Designing a minibinder against a phage tail assembly chaperone, one substitution at a time

The target is phage tail assembly chaperone G from Macrococcus, and the sequence used here may be only one domain of it. The binder is a 68-residue minibinder. All the structures and binding outcomes below are computed by a structure prediction model; none has been measured at the bench.

The target sequence: MRKINLITDLEKGTKKEFTSSFTKGSLAMRALKIGKAFEDMPEGVTPDIELIDELADVVAESYNGQFTKEEMLDGIDAPELFEILMEQLQSIFAKKEVSDTTKDFLDKKNK

The starting binder: SIMFVYRVRLLIKLLRRALDGEADEDDLGYAGLYSLDELDRMFERYAREYPDDEEFAAGYAQWRRARA

Backbone model:
């Protein structure tokens, strides 16, 4: 279950955690196209603002209307924004059913 | 690629949480997309290409100890 923590009241510093348990296939296809664009992009290149904006759209839509894109963007400290959006992009493809020796290894260490 | 950099940065954060006993089911599910050997190779490559990334280096040292 995917999650994101957003500042919802800047003056009070209130944070709220939102979760998503379902992502539409059409949205996942948009996420794949965005991921491909970043795969083709060398390290150190500044991403095009329109690509970042589309990423923000996809991430916000993946939370199924619990907040708007603007609320999401305003709820993340600016230096952390791109890293958080990239983490969210990658999390769309995490699968609970992909269990292997890595998950078992980490489960044992996570005690 | 930019994707490789952020993939490794996410993975090392999740692994640190797991090794510290703080990982949740989503962290483990994402890391479980990769075999232990794939993780070793990605981290070794990142360490060679980004030797000045101190945050990664700390997590990588922790990972190496856990794998030994």
């Amino acid at each position: 279950m995917r999650k994101i923590n957003l500042i919802t009241d800047l003056e009070k510093g209130t944070k709220k955690e939102f979760t998503s348990s379902f992502t539409k296939g059409s949205l996942a296809m948009r996420a794949l196209k965005i991921g491909k664009a970043f795969e083709d992009m060398p390290e150190g290149v500044t991403p095009d603002i329109e690509l970042i904006d589309e990423l923000a759209d996809v991430v916000a839509e993946s939370y199924n209307g619990q907040f708007t894109k603007e609320e999401m963007l305003d709820g993340i400290d600016a230096p952390e924004l791109f890293e958080i959006l990239m983490e969210q992009l990658q999390s769309i493809f995490a699968k609970k059913e992909v269990s292997d020796t890595t998950k078992d290894f980490l489960d044992k260490k996570n005690k | 690629s930019i994707m490789f950099v952020y993939r490794v940065r996410l993975l090392i954060k999740l692994l640190r949480r797991a090794l510290d006993g703080e990982a949740d089911e989503d962290d483990l599910g994402y890391a479980g997309l990769y075999s232990l050997d794939e993780l070793d190779r990605m981290f070794e490559r990142y360490a060679r290409e980004y030797p000045d990334d101190e945050e990664f280096a700390a997590g990588y040292a922790q990972w190496r100890r856990a794998r030994a």

The site on the target is mostly helical, and it mixes greasy and charged patches. F38, F82, M86, F105 and L106 offer apolar surface, while E39, E83 and E87 add negative charge and K103 and K109 positive charge. The first strand (R2, K3) and the loop residues K95 to S99 and N110 border it. In the starting model, the binder's helix 1 runs past the target's acidic residues towards L106 and N110, helix 2 lies near M1, Q90 and L106, and W63 and R67 on helix 4 cover F105. Each trial below changes the best design so far, called the baseline.

Were the binder to carry G32->A, how would it fare against the target relative to the baseline? G32 sits on helix 2 and makes only slight contact with the target's V98 and T102. The modified binder is predicted to bind better, so G32->A is carried forward. In the model, A32 packs against the target's V98, T102 and K103, and its backbone hydrogen-bonds with that of S99. The likely reason is that a small apolar side chain fills space that glycine leaves empty.

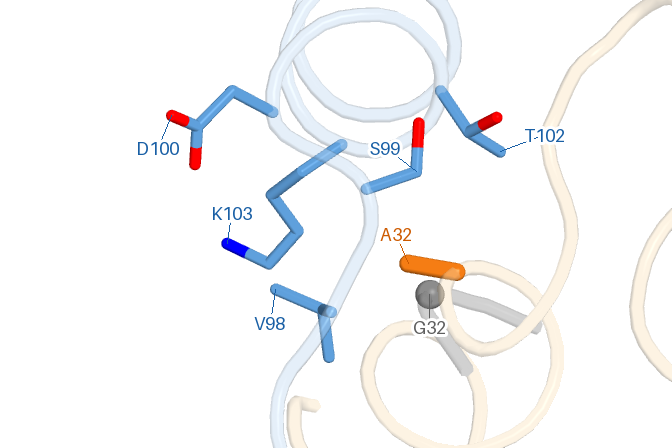
Close-up of G32->A, with the old side chain in gray, the new one in orange and target residues V98, S99, D100, T102 and K103 in blue. The close-ups each come from a single predicted structure, whose polar contacts are dashed; only those that persist from model to model count as bonds in the text.

Does A18->P improve complementarity at the interface with the target? A18 lies on helix 1, where it lightly touches the target's L106, K109 and N110. No: predicted binding worsens by a large margin, and the baseline keeps its alanine. The model no longer settles on a trustworthy placement of the binder, so there are no new contacts to interpret. Proline tends to disrupt helices, which probably explains the loss.

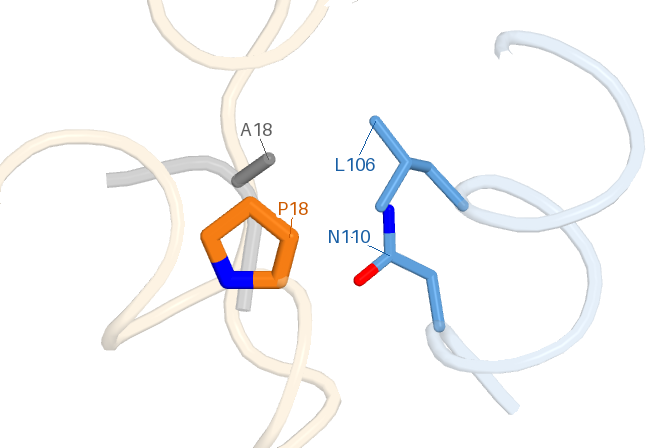
Close-up of A18->P beside target residues L106 and N110.

Could L33->Q cost the binder some of its grip on the target? L33, on helix 2, packs against the target's K96. No, the predicted grip tightens, and by a large margin, so Q33 joins the baseline. The glutamine side chain hydrogen-bonds to the backbone of the target's K95 and packs against that residue too. Elsewhere, L28 gains contact with the target's N110, while Y30 gives up a hydrogen bond to Q90. A polar side chain probably suits this lysine-rich loop better than a greasy one.

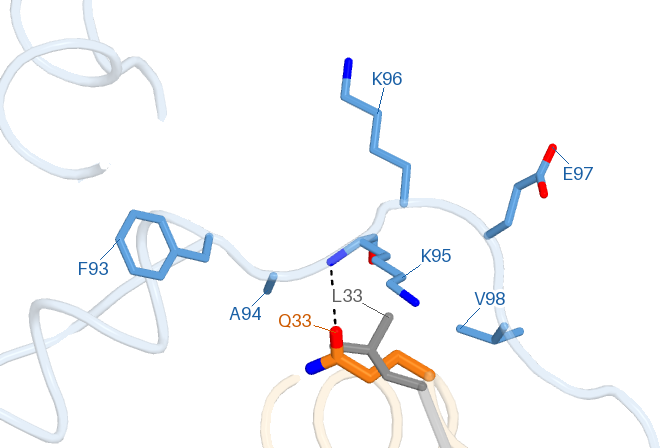
Close-up of L33->Q, with target residues F93 to V98 drawn.

What is the expected binding outcome of A18->L relative to the baseline? This trial returns to helix 1, where A18 still makes only light contact with the target's L106, K109 and N110. Binding is likely impaired, and severely; A18 stays. L18 does pack against all three target residues, and A66 picks up contacts with K109. But E22 loses its backbone hydrogen bond to the target's N110, and L28 lets go of K103 and N110. The larger side chain may crowd its neighbors, costing more than it adds.

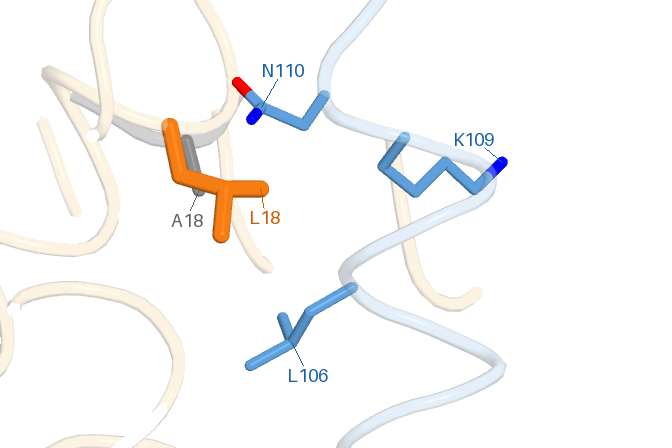
Close-up of A18->L, with target residues L106, K109 and N110.

Is L28->E bad news for the binding of the binder? L28, on helix 2, packs against the target's K103, L106 and N110. Yes, the model expects very bad news, and the substitution is dropped. E28 gains a salt bridge with the target's K103 and a hydrogen bond to N110, and it still packs against L106 and N110. However, its negative charge now sits close to the target's D107. That repulsion, along with the cost of placing a charge beside greasy L106, plausibly outweighs the new polar contacts.

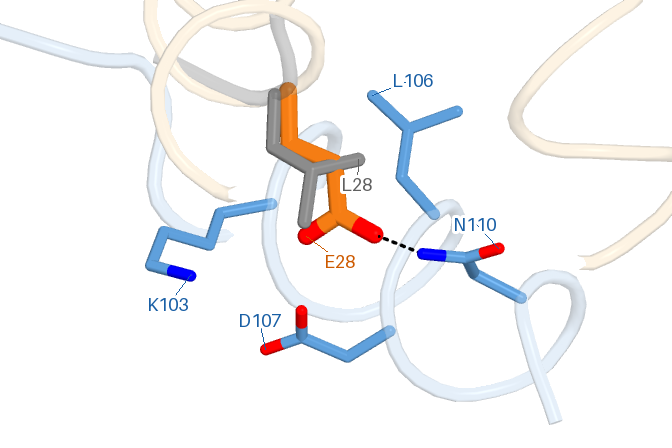
Close-up of L28->E, with target residues K103, L106, D107 and N110.

How would the binder fare against the baseline if it carried L15->F? L15, on helix 1, packs against the target's L106. The prediction is much worse binding, so leucine remains. F15 only grazes the target's F105 and L106. A18 gains packing on L106, but L19 loses K109, and both E22 and A23 lose their backbone hydrogen bonds to N110. Phenylalanine is just as greasy as leucine, so its greater bulk is the more likely problem.

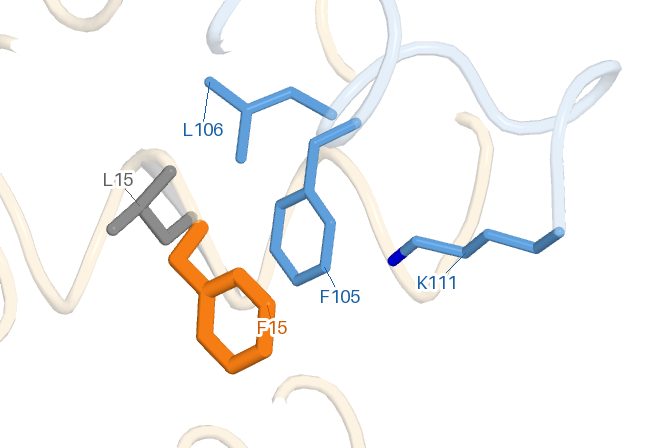
Close-up of L15->F, with target residues F105, L106 and K111.

Does L10->V/A23->M improve the fit with the target? L10, on helix 1, packs against the target's E87 and Q90. A23, in the following loop, makes a backbone hydrogen bond to N110. No, predicted binding worsens greatly, and neither substitution is kept. V10 holds on to E87 but loses Q90, while M23 keeps the backbone hydrogen bond. Y6 and R7 lose backbone hydrogen bonds to Q90, and R9 loses its salt bridge with E83. The shorter valine may give up useful contact, but with two substitutions made together, the blame cannot be divided.

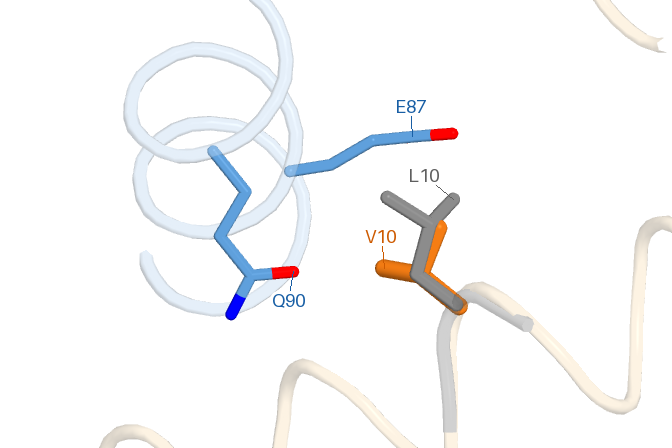
Close-up of L10->V, with target residues E87 and Q90.

Could L19->I/Y50->H loosen the binder's grip? L19, on helix 1, packs against the target's K109. Y50, in a loop, packs against E43 and hydrogen-bonds to it. No, the predicted grip stays about as before, and the baseline is unchanged. I19 makes only slight contact with K109, and H50 keeps the hydrogen bond to E43 but not the packing. A66 gains contacts with K109, which may offset some of the loss. The separate effect of each substitution remains unknown.

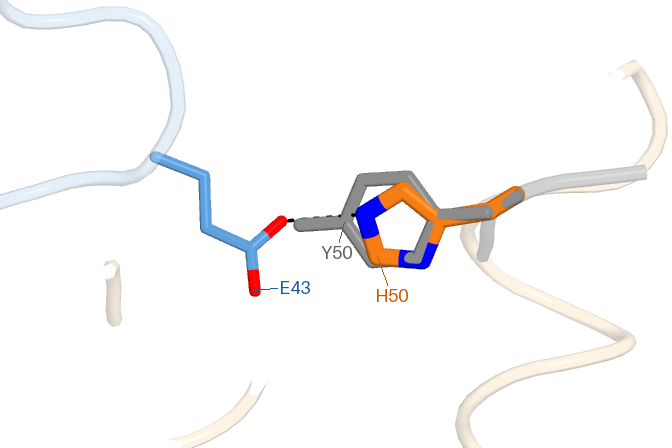
Close-up of Y50->H beside target residue E43.

What binding outcome should we expect from D26->V/L28->I relative to the baseline? Both residues are on helix 2. The side chain of D26 hydrogen-bonds to the backbone of the target's M1 and packs against that residue, while L28 packs against K103, L106 and N110. Binding is likely improved, and both substitutions are carried forward. V26 packs against the target's M1, R2 and K3, and I28 keeps all three of L28's partners. I2 and M3 also gain apolar contacts, although I2 loses its contacts with M41 and V5 loses E43. Broader apolar packing may explain the gain, but the pair does not show which substitution matters.

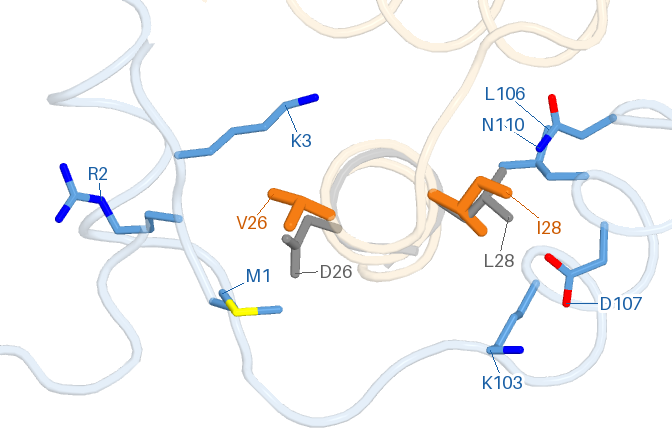
Close-up of D26->V/L28->I, with target residues M1, R2, K3, K103, L106, D107 and N110.

Is A23->F/R67->K bad news for binding? A23 makes a backbone hydrogen bond to the target's N110, and R67, on helix 4, packs against F105. Yes, very bad news by the model's reckoning, so neither substitution is adopted. F23 packs against N110 but no longer makes the backbone hydrogen bond, while K67 still packs against F105. At the other end of the interface, I2 loses F38 and F82 and regains M41. A large aromatic side chain may sit poorly beside polar N110, though the pair leaves each share of the loss unsettled.

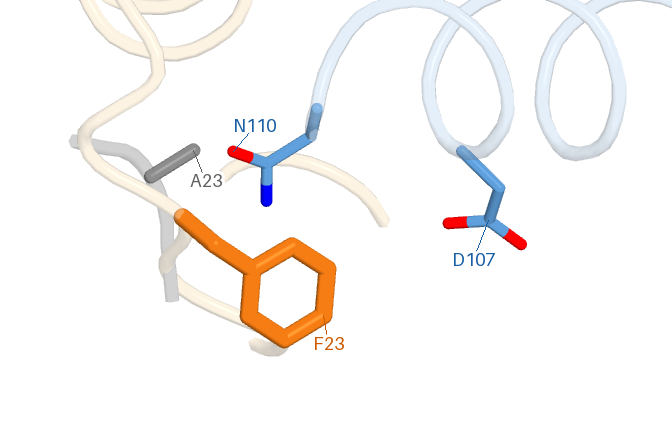
Close-up of A23->F, with target residues D107 and N110.

Were R67->A made on its own, how would the binder compare with the baseline? R67 packs against the target's F105. The modified binder is predicted to bind worse than the baseline, so the arginine stays. A67 barely reaches F105, and no other contact changes stand out. The simplest inference is that the small alanine side chain cannot cover the aromatic ring as the longer arginine does.

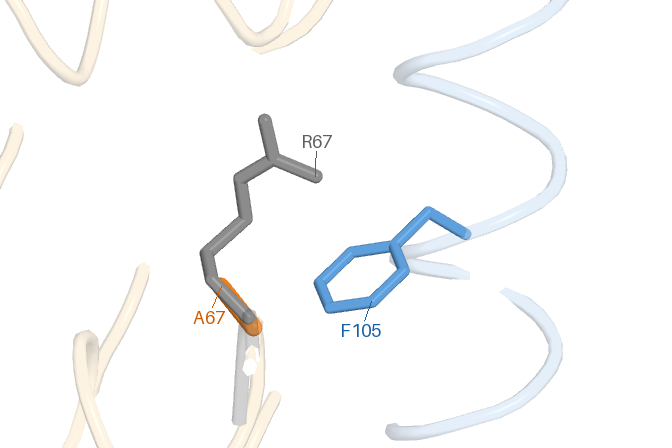
Close-up of R67->A beside target residue F105.

Does K13->R improve complementarity with the target? K13, on helix 1, forms a salt bridge with the target's E87. No, predicted binding worsens, and the lysine is retained. Yet R13 forms salt bridges with both E83 and E87, which on paper looks like a gain. The contacts do not explain this result. It is a reminder that counting salt bridges does not predict the outcome.

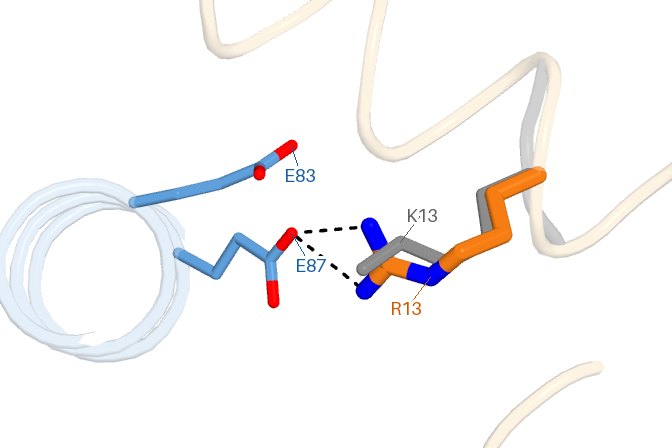
Close-up of K13->R, with target residues E83 and E87.

Could G21->L cost the binder some of its grip? G21 is in the loop after helix 1, where it lightly touches the target's K109, N110 and K111. Yes, the predicted grip loosens drastically, and glycine stays. The model offers no dependable arrangement of the complex, so any new contacts would be guesswork. Glycine can adopt backbone shapes that other residues find difficult, and this loop may rely on that freedom.

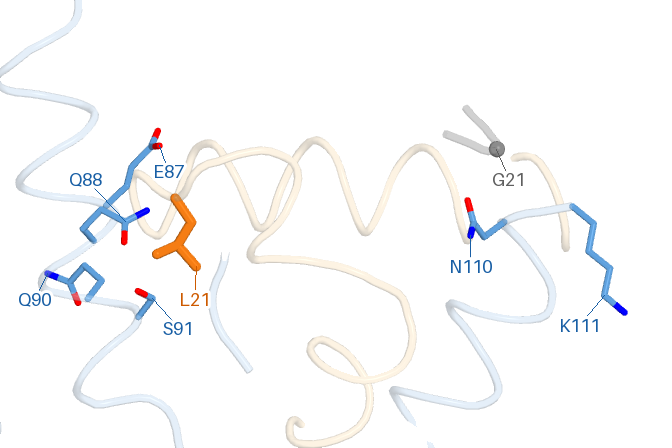
Close-up of G21->L, with the variant laid onto the earlier design's pose and target residues E87, Q88, Q90, S91, N110 and K111 drawn.

And what is the expected outcome of G21->I relative to the baseline? The starting point is the same glycine, with the same light contact with the target's K109, N110 and K111. Binding is likely to be severely impaired, and the baseline does not change. Once again the model gives no placement worth trusting. Isoleucine has a different shape from leucine but is also far bulkier than glycine, so the same inference about loop freedom applies.

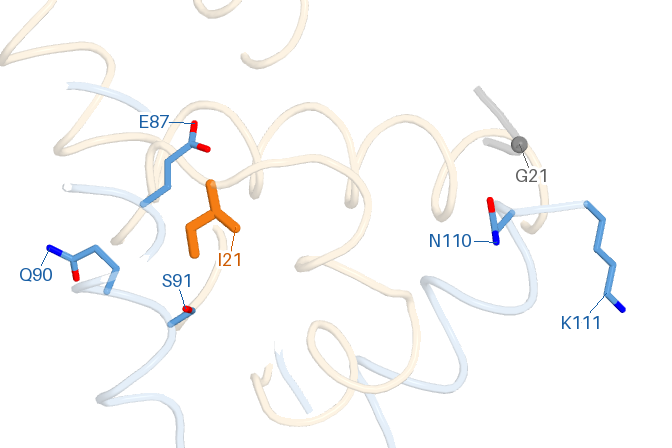
Close-up of G21->I, with the variant laid onto the earlier design's pose and target residues E87, Q90, S91, N110 and K111 drawn.

Is A31->V bad news for the binder? A31, on helix 2, makes slight contact with the target's T102 and L106. The prediction is neither good news nor bad: binding stays about the same, and the baseline keeps alanine. V31 packs against L106, but L15 loses its own packing there and W63 loses F105. The extra apolar bulk seems to trade one contact for others rather than add to the total.

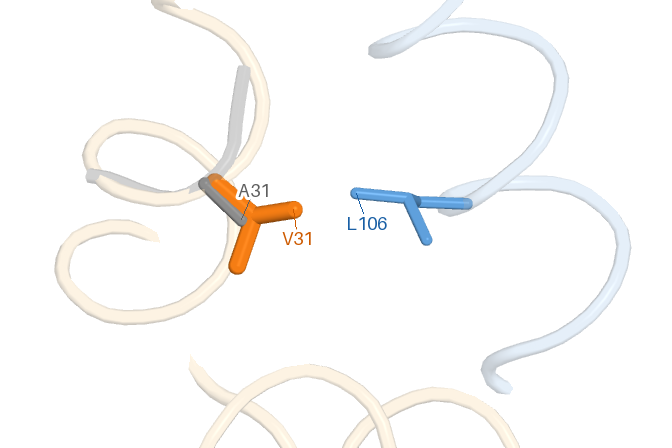
Close-up of A31->V beside target residue L106.

How would the binder fare against the baseline with I28->W? I28 packs against the target's K103, L106 and N110. The model expects it to fare far worse, so isoleucine stays. W28 packs against L106 and D107 but loses K103 and N110. M3 also loses G35, L89 and its backbone hydrogen bond to Q90, although S1, I2 and Y6 gain backbone hydrogen bonds. Tryptophan is probably too bulky for a place that suits a mid-sized aliphatic side chain.

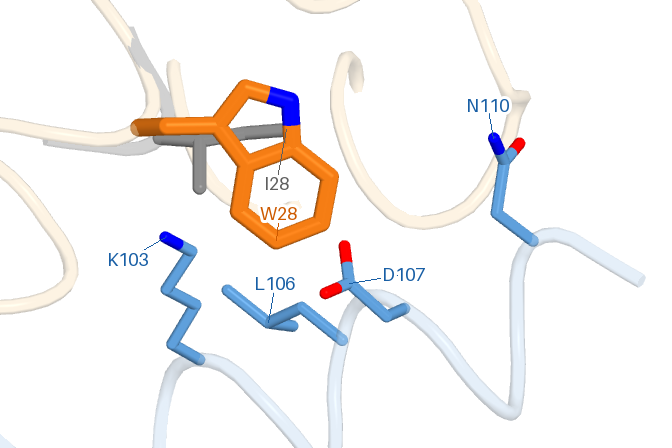
Close-up of I28->W, with target residues K103, L106, D107 and N110.

The overall best is therefore the baseline after D26->V/L28->I, which also carries G32->A and L33->Q. It is predicted to bind far better than the starting design.

The final binder: SIMFVYRVRLLIKLLRRALDGEADEVDIGYAAQYSLDELDRMFERYAREYPDDEEFAAGYAQWRRARA

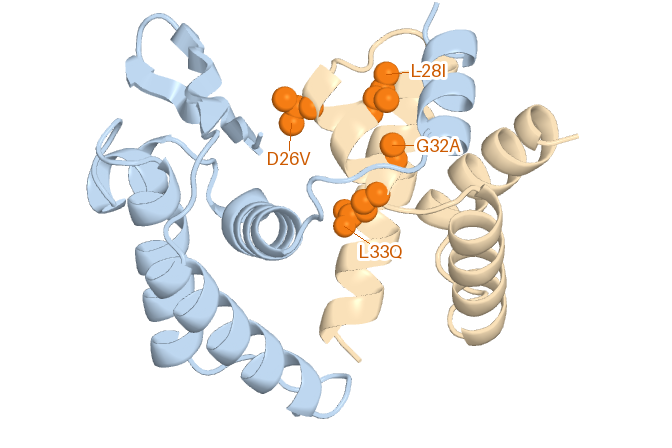
The whole final complex, with the target in pale blue, the binder in pale orange and the side chains that differ from the start as orange spheres.

So what does this target want from a binder? The predictions favor a mid-sized aliphatic residue at binder position 28, against the target's L106 and its neighbors. Both leucine and isoleucine serve there, while glutamate and tryptophan are heavily penalized. Position 15, which also faces L106, favors leucine over phenylalanine.

Further along helix 2, position 32 favors alanine over glycine beside V98 and T102, and position 33 favors glutamine over leucine beside the K95 loop. Valine at position 26 belongs to a successful pair, so its own value is still uncertain.

Near the target's N110, small residues look safest. Position 18 favors alanine over both proline and leucine, and position 21 favors glycine over leucine and isoleucine. Larger residues at position 23 appear only in pairs that fare badly, which is a warning rather than proof.

At the edges, position 67 favors arginine over alanine against F105, and position 13 favors lysine over arginine near E87, for reasons the contacts do not reveal. Position 31 tolerates valine, and positions 19 and 50 tolerate their joint substitution. The broader lesson is to match size and polarity to each local patch, and to avoid adding bulk or charge just to gain one more contact.